# Editing a minibinder against a Xenorhabdus HNH endonuclease

The target, an HNH endonuclease from Xenorhabdus: MTVTIWNWQNEEGTSELECPCGSWKEHWKRFSEEDWPQQCAVYECNSPPEVGAHIINDDGDRIIVPMCNSCNGRGAGDFRFSLKDMRNPVSSEASDLCGQD

The starting binder, 92 residues long: SLMIRKLLEVVEEAREEAEKMLAEGSESEGELRTIVDMVNYIIDNFSAIDGEKRSALRSRAAEIKNSPDPIAERLEALLEILDILEELLRQQ

Predicted structure:
């Protein structure tokens, strides 16, 4: 899956969603094939990521990225952001595969 | 080079977004910030740019990002930076 790094926002209505992997951080770790990164995915943000955040872009792509709680808490209003990198996008919809091997 | 073409595509995308915002009278700080991110991405990935010029453009982009000026004036300033970046990229 290939997505743009531009025009993202936090996905509204996702705070009560649960991943069978145990957390959205664990979902991301499982499907990204990468170690948990040292920095939030938000461009220019240098805080350590704390959660697997649900984000959506203007094309309707829905993914999970490592994000700090400050950035993840800005889902209301006009918080739009860009991503640092998009080598292995992790679909939020792959959660059906959690718990399978 | 392949990177120069990629950066020119980002210039065009940023210009189109800025022009769209101006035409619509958008007051969105989030949309403006995306354009600033595009500008900084171009600056950061333009390896041939002179170090003093890189620093000056980065500083001007940061000033625009944090400026209290109206959105429209800040967009026009970003378009000026994009024109400078395009000219430099095409000289490569």

The site is made of target loops, including Ile5, Trp6, Tyr43, Glu44, Phe79 and Ser82. The binder meets them mainly with helix 2. All structures and binding outcomes here are computed predictions, not laboratory measurements. Each step modifies the template, the best design so far.

## Step 1: E29F/E31M/D37T

Problem: On helix 2, Glu29 has no lasting contact, Glu31 grazes target Arg80, and Asp37 rests against target Tyr43 and hydrogen-bonds to Ser82. Is E29F/E31M/D37T worth making?

Solution: Probably not; predicted binding falls sharply, and no reliable complex emerges. Losing Asp37's hydrogen bond is a plausible cause, though the substitutions cannot be separated.

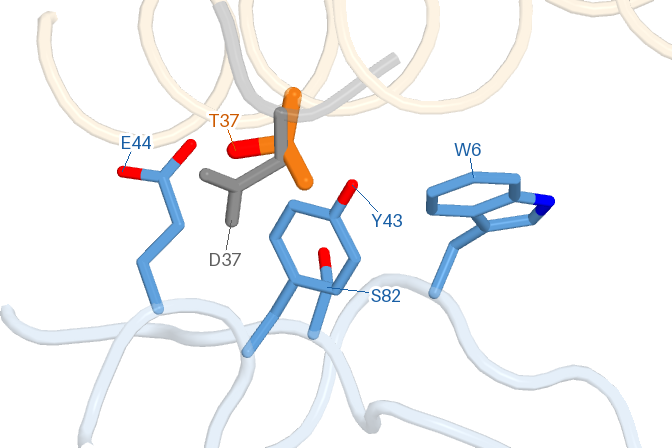
D37T near target Trp6, Tyr43, Glu44 and Ser82, with the old side chain gray, the new one orange and target residues blue. Here and below, any dashes link polar atoms that lie close in one sampled model; the text follows the consensus of the predictions, so the two can differ.

## Step 2: V10F/E29Q/E31T

Problem: Val10, on helix 1, brushes target Trp6. Suppose it changes along with Glu29 and Glu31, in V10F/E29Q/E31T. What happens to binding?

Solution: It is predicted to weaken greatly. The binder's placement becomes uncertain, and the slight original contacts do not explain why.

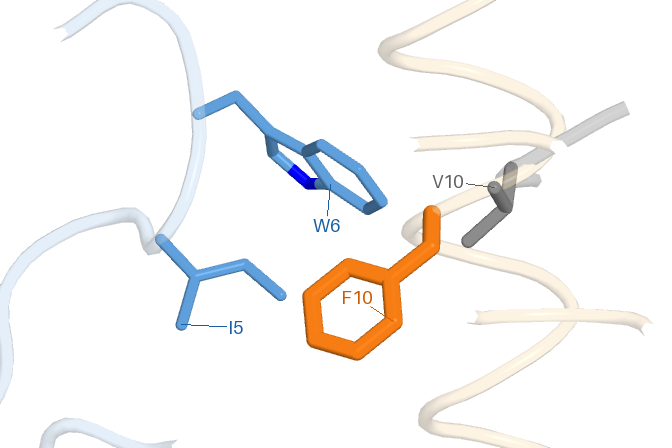
V10F near target Ile5 and Trp6.

## Step 3: E13L

Problem: Glu13, on helix 1, also skims target Trp6. How does E13L affect complex formation?

Solution: The complex is predicted to be favored, and this becomes the template. Leu13 still only skims the ring, so the contacts offer no clear explanation.

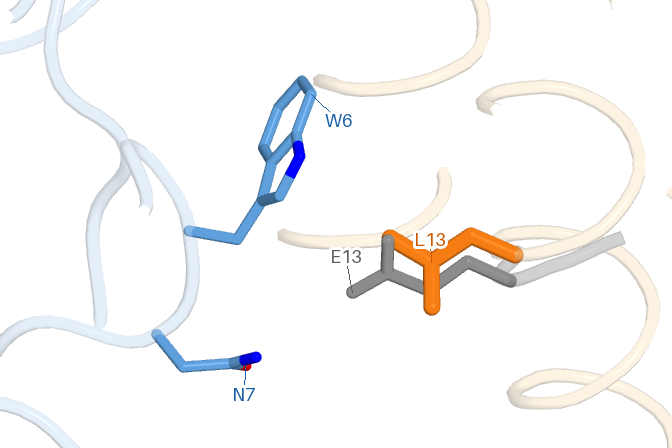
E13L near target Trp6 and Asn7.

## Step 4: E31Q

Problem: Glu31 just reaches target Arg80. Does E31Q damage the interface?

Solution: No, predicted binding holds about level, and the template stays. Gln31 makes the same faint contact, suggesting that the negative charge contributes little.

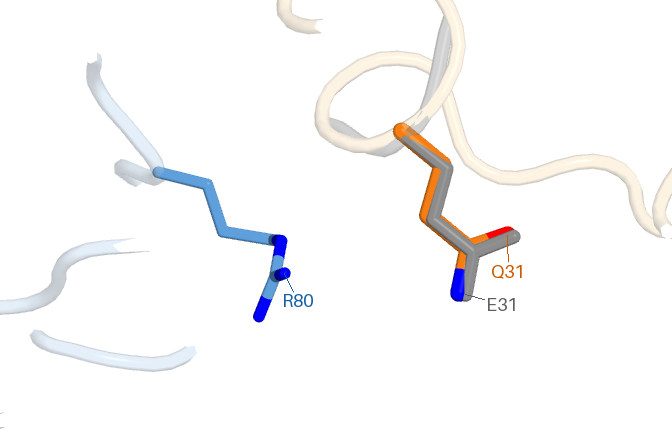
E31Q beside target Arg80.

## Step 5: E31A/N40H/Y41Q

Problem: Along helix 2 from Glu31, Asn40 hydrogen-bonds to target Glu44. Tyr41 lies against target Ile5 and Trp6, with a backbone hydrogen bond to Tyr43. Is E31A/N40H/Y41Q an upgrade or a downgrade?

Solution: A large predicted downgrade, with no dependable bound structure. Glutamine cannot replace tyrosine's broad aromatic surface, which may be part of the cause.

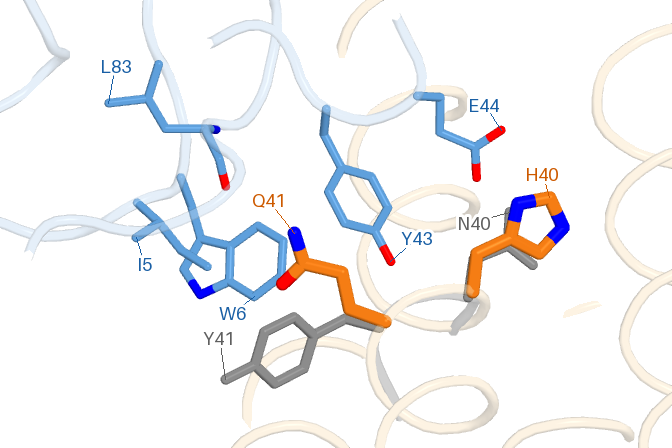
Y41Q and N40H, laid onto the earlier design's pose, near target Ile5, Trp6, Tyr43 and Glu44.

## Step 6: E9G/E31Q/T34I

Problem: Glu9, on helix 1, has no regular target partner. On helix 2, Glu31 grazes target Arg80 and Thr34 leans on target Trp6. Is E9G/E31Q/T34I worth it?

Solution: Probably, yes. A gain in binding is predicted, and all three carry forward. Ile34 nestles against target Asn7, Arg80 and Phe81, while Gln31 hydrogen-bonds to that same Asn7 and Arg80. Since E31Q alone was neutral, the larger, nonpolar isoleucine may help seat the glutamine, though Gly9 could also contribute.

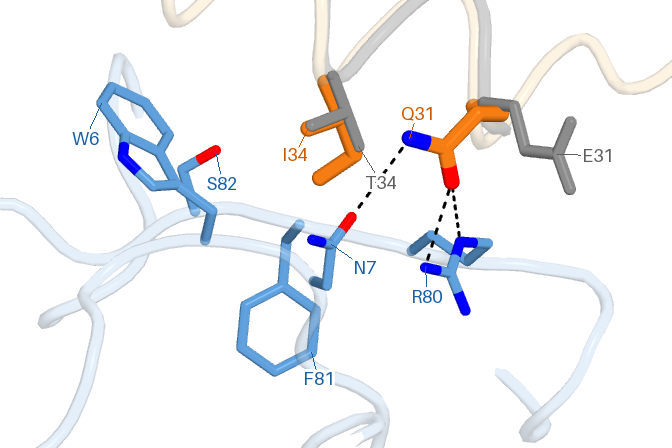
T34I and E31Q among target Trp6, Asn7, Arg80, Phe81 and Ser82.

## Step 7: L13E/M21E/G25R

Problem: Leu13 now rests on target Trp6, while Met21 in helix 1 and Gly25 in the following loop lack stable contacts. Suppose L13E/M21E/G25R is introduced. What happens?

Solution: Predicted binding improves, giving a new template. The restored Glu13 only brushes target Trp6, but Tyr41 gains packing and a hydrogen bond with target Asp85. The benefit seems indirect and cannot be assigned to one substitution.

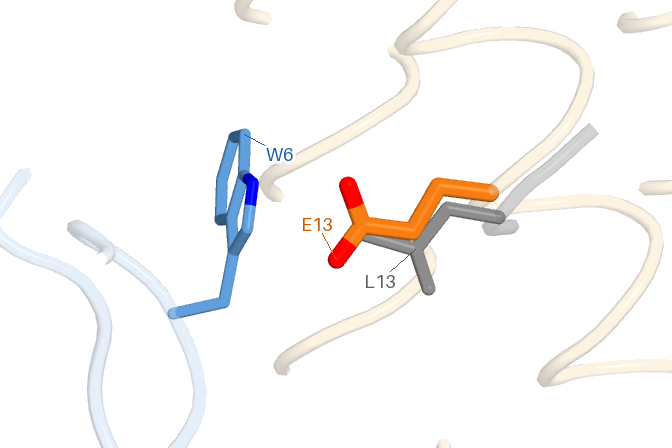
L13E beside target Trp6.

## Step 8: E19R/D69A/I71V

Problem: Glu19 (helix 1), Asp69 (a loop) and Ile71 (helix 4) make no sustained target contact. How does E19R/D69A/I71V affect complex formation?

Solution: It is predicted to be essentially unaffected, so the template stays. The new residues also remain outside the interface, which probably explains the tolerance.

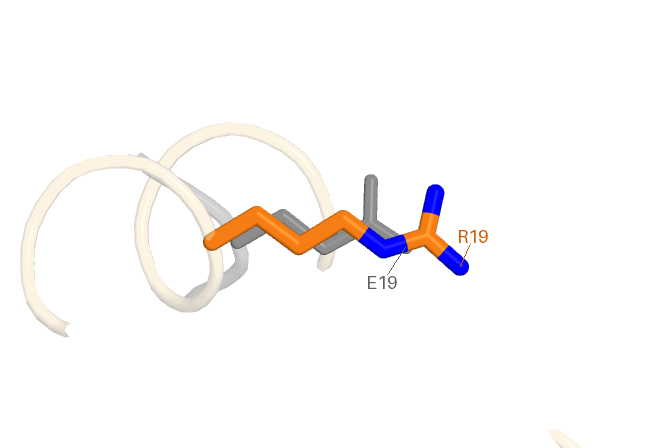
E19R, with no target residue close enough to draw.

## Step 9: D37M

Problem: Asp37 sits against target Tyr43 and Ser82, hydrogen-bonding to the serine. Does D37M damage the interface?

Solution: Yes, predicted binding suffers badly, and the binder has no convincing placement. This isolates Asp37, whose short carboxylate likely supplies a polar anchor that methionine cannot.

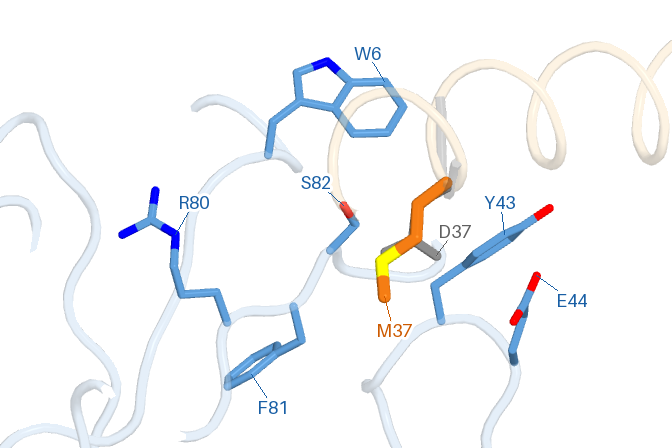
D37M with nearby target residues, including Tyr43 and Ser82.

## Step 10: E13M

Problem: Glu13 lightly touches target Trp6. Is E13M an upgrade or a downgrade?

Solution: A predicted downgrade. Met13 settles against that tryptophan, but Tyr41 loses target Asp85 while gaining a backbone hydrogen bond to target Tyr43. Closer packing at the edge may shift the binder away from better contacts elsewhere.

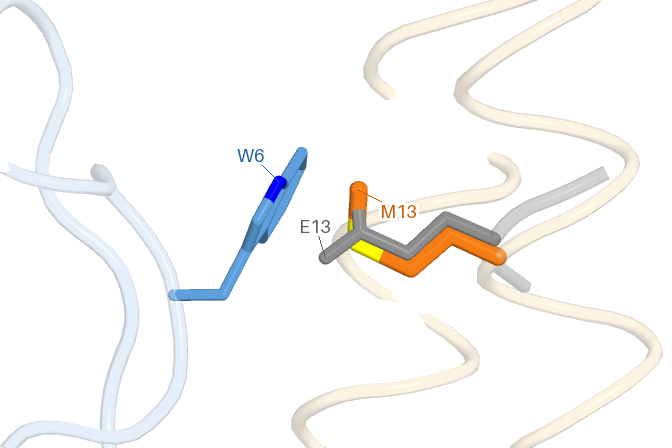
E13M beside target Trp6.

## Step 11: Q31I/D37W/Y41L

Problem: Gln31 hydrogen-bonds to target Asn7 and Arg80, Asp37 to target Ser82, and Tyr41 to target Asp85. Is Q31I/D37W/Y41L worth trying?

Solution: Probably not; predicted binding drops steeply, leaving no trustworthy complex. These hydrophobic replacements probably cannot reproduce the hydrogen bonds, and tryptophan may be too bulky for Asp37's place.

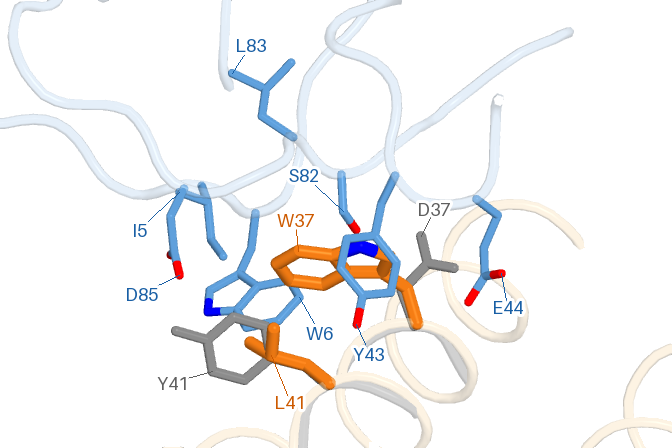
D37W and Y41L, laid onto the earlier design's pose, near target Ile5, Trp6, Tyr43, Ser82 and Asp85.

## Step 12: E17D/Q31M/N40E

Problem: Glu17, on helix 1, grazes target Asn7, which Gln31 hydrogen-bonds to. Asn40 now only skims target Tyr43 and Glu44. Suppose E17D/Q31M/N40E is introduced. What happens?

Solution: Binding is expected to weaken greatly. Asp17 loses touch, and Met31 meets target Asn7 and Arg80 without hydrogen bonds. Glu40 hydrogen-bonds to target Tyr43 but approaches the like-charged target Glu44, while Tyr41 loses target Tyr43 and Asp85. These costs apparently outweigh gains that include a salt bridge from Lys65 to target Glu44.

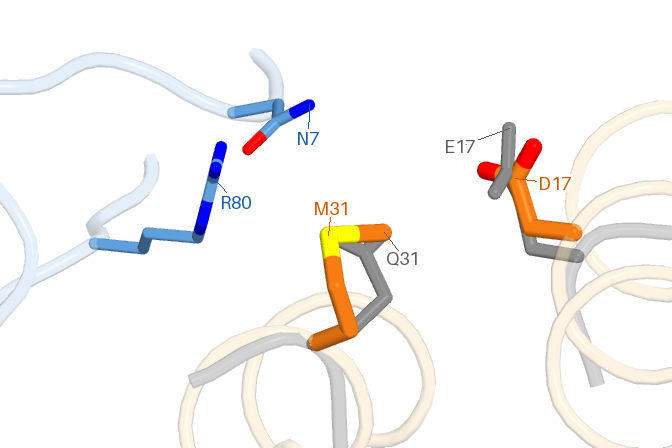
Q31M and E17D near target Asn7 and Arg80.

## Step 13: E17K/Q31E/M38Y

Problem: Glu17 brushes target Asn7, Gln31 bridges target Asn7 and Arg80, and Met38 on helix 2 lies against target Trp6. How does E17K/Q31E/M38Y affect complex formation?

Solution: It is predicted to be strongly disfavored. Glu31 forms a salt bridge with target Arg80, and Tyr38 keeps the tryptophan contact. Lys17 hydrogen-bonds to target Asn7 but brings positive charge near that arginine. Repulsion may contribute, as may Ile34 losing target Asn7 and Tyr41 losing target Asp85.

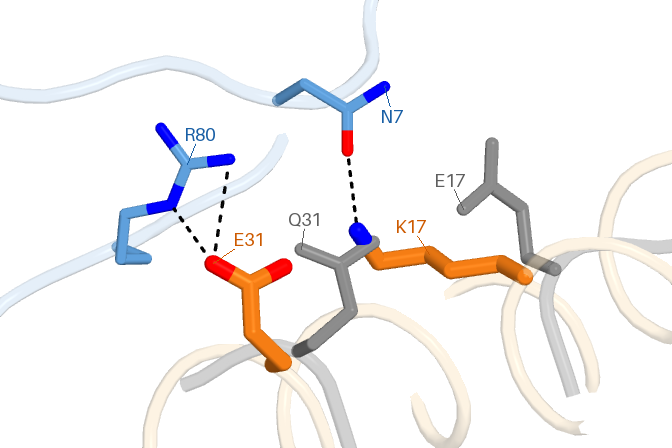
Q31E and E17K near target Asn7 and Arg80.

## Step 14: V10F

Problem: Val10 makes glancing contact with target Trp6. Does V10F alone damage the interface?

Solution: Yes, predicted binding suffers severely. Phe10's contact is just as slight, so the interface gives no explanation. The bulky ring might disturb the binder's own helix packing, which could also apply in step 2.

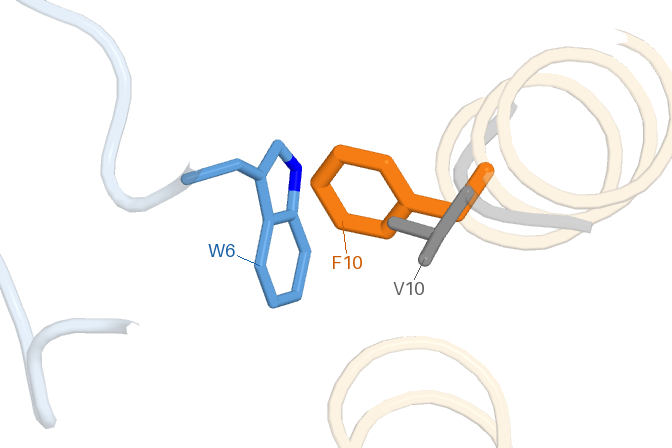
V10F beside target Trp6.

## Step 15: R33K/D37V/D44N

Problem: On helix 2, Arg33 hydrogen-bonds to target Arg80's backbone, Asp37 to target Ser82, and Asp44 to target Tyr43. Arg33 and Asp44 also sit near like charges, target Arg74 and Glu44 respectively. Is R33K/D37V/D44N an upgrade or a downgrade?

Solution: A major predicted downgrade, with the binding geometry unresolved. Given step 9, losing Asp37 could be enough, leaving the other substitutions' effects unknown.

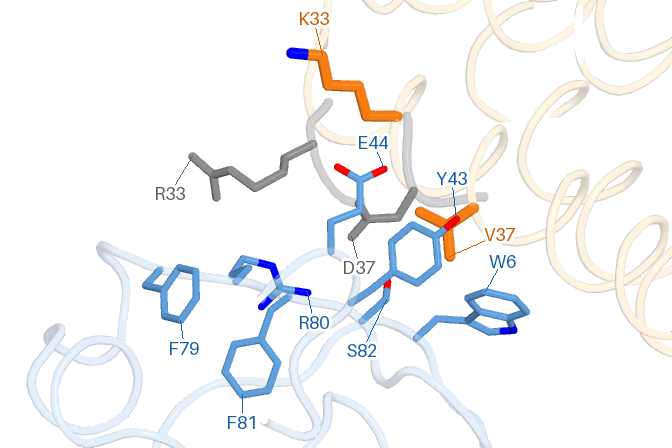
D37V and R33K near target Tyr43, Phe79, Arg80 and Ser82.

## Step 16: K6I/E13L/Q31R

Problem: On helix 1, Lys6 just reaches target Asp85 and Glu13 grazes target Trp6. Gln31 hydrogen-bonds to target Asn7 and Arg80. Is K6I/E13L/Q31R worth it?

Solution: Probably not; predicted binding falls a long way. Ile6 has no lasting contact, Leu13 only skims target Trp6, and Tyr41 loses target Tyr43 and Asp85. Arg31 gives up glutamine's hydrogen bonds and places positive charge beside target Arg80, a likely contributor.

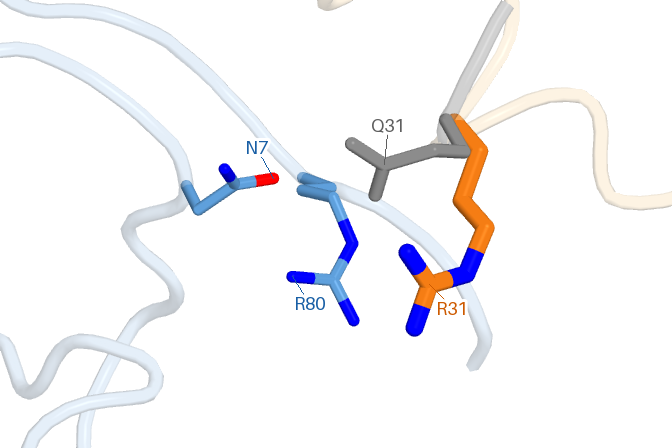
Q31R near target Asn7 and Arg80.

## What this target wants

The best design comes from step 7. It carries E9G/M21E/G25R/E31Q/T34I and is predicted to bind far better than the start, with a confidently modelled interface.

Its sequence: SLMIRKLLGVVEEAREEAEKELAERSESEGQLRIIVDMVNYIIDNFSAIDGEKRSALRSRAAEIKNSPDPIAERLEALLEILDILEELLRQQ

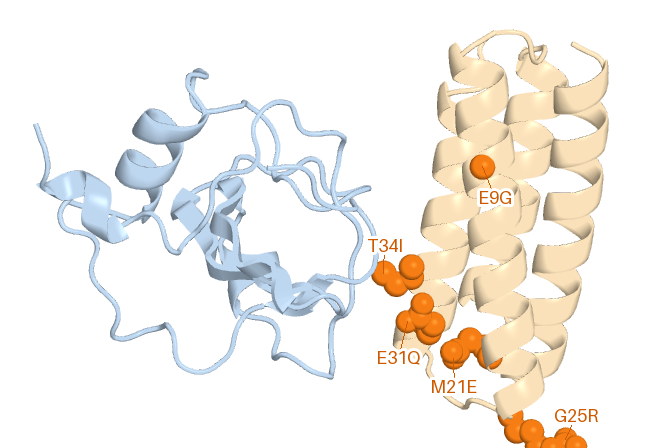
The final complex, with the target pale blue, the binder pale orange and side chains that differ from the start as orange spheres.

The predictions favor an interface carried by helix 2. Position 37 suits aspartate, hydrogen-bonded to target Ser82; every variant replacing it loses a reliable complex. Position 41 suits tyrosine, which packs against target Ile5, Trp6 and Tyr43 and hydrogen-bonds to Asp85. A neutral amide at 31, together with isoleucine at 34, fits the target patch of Asn7, Arg80 and Phe81.

Met38 covers target Trp6, Arg33 and Asp44 add hydrogen bonds, and Arg58 on helix 3 forms a salt bridge with target Glu44, though none of these is tested alone.

The predictions also favor keeping valine over phenylalanine at 10, and glutamate over methionine at 13. More tentatively, since the evidence comes from combined substitutions, they favor avoiding new positive charge near target Arg80, new negative charge near target Glu44, and changes that pull Tyr41 away from target Asp85.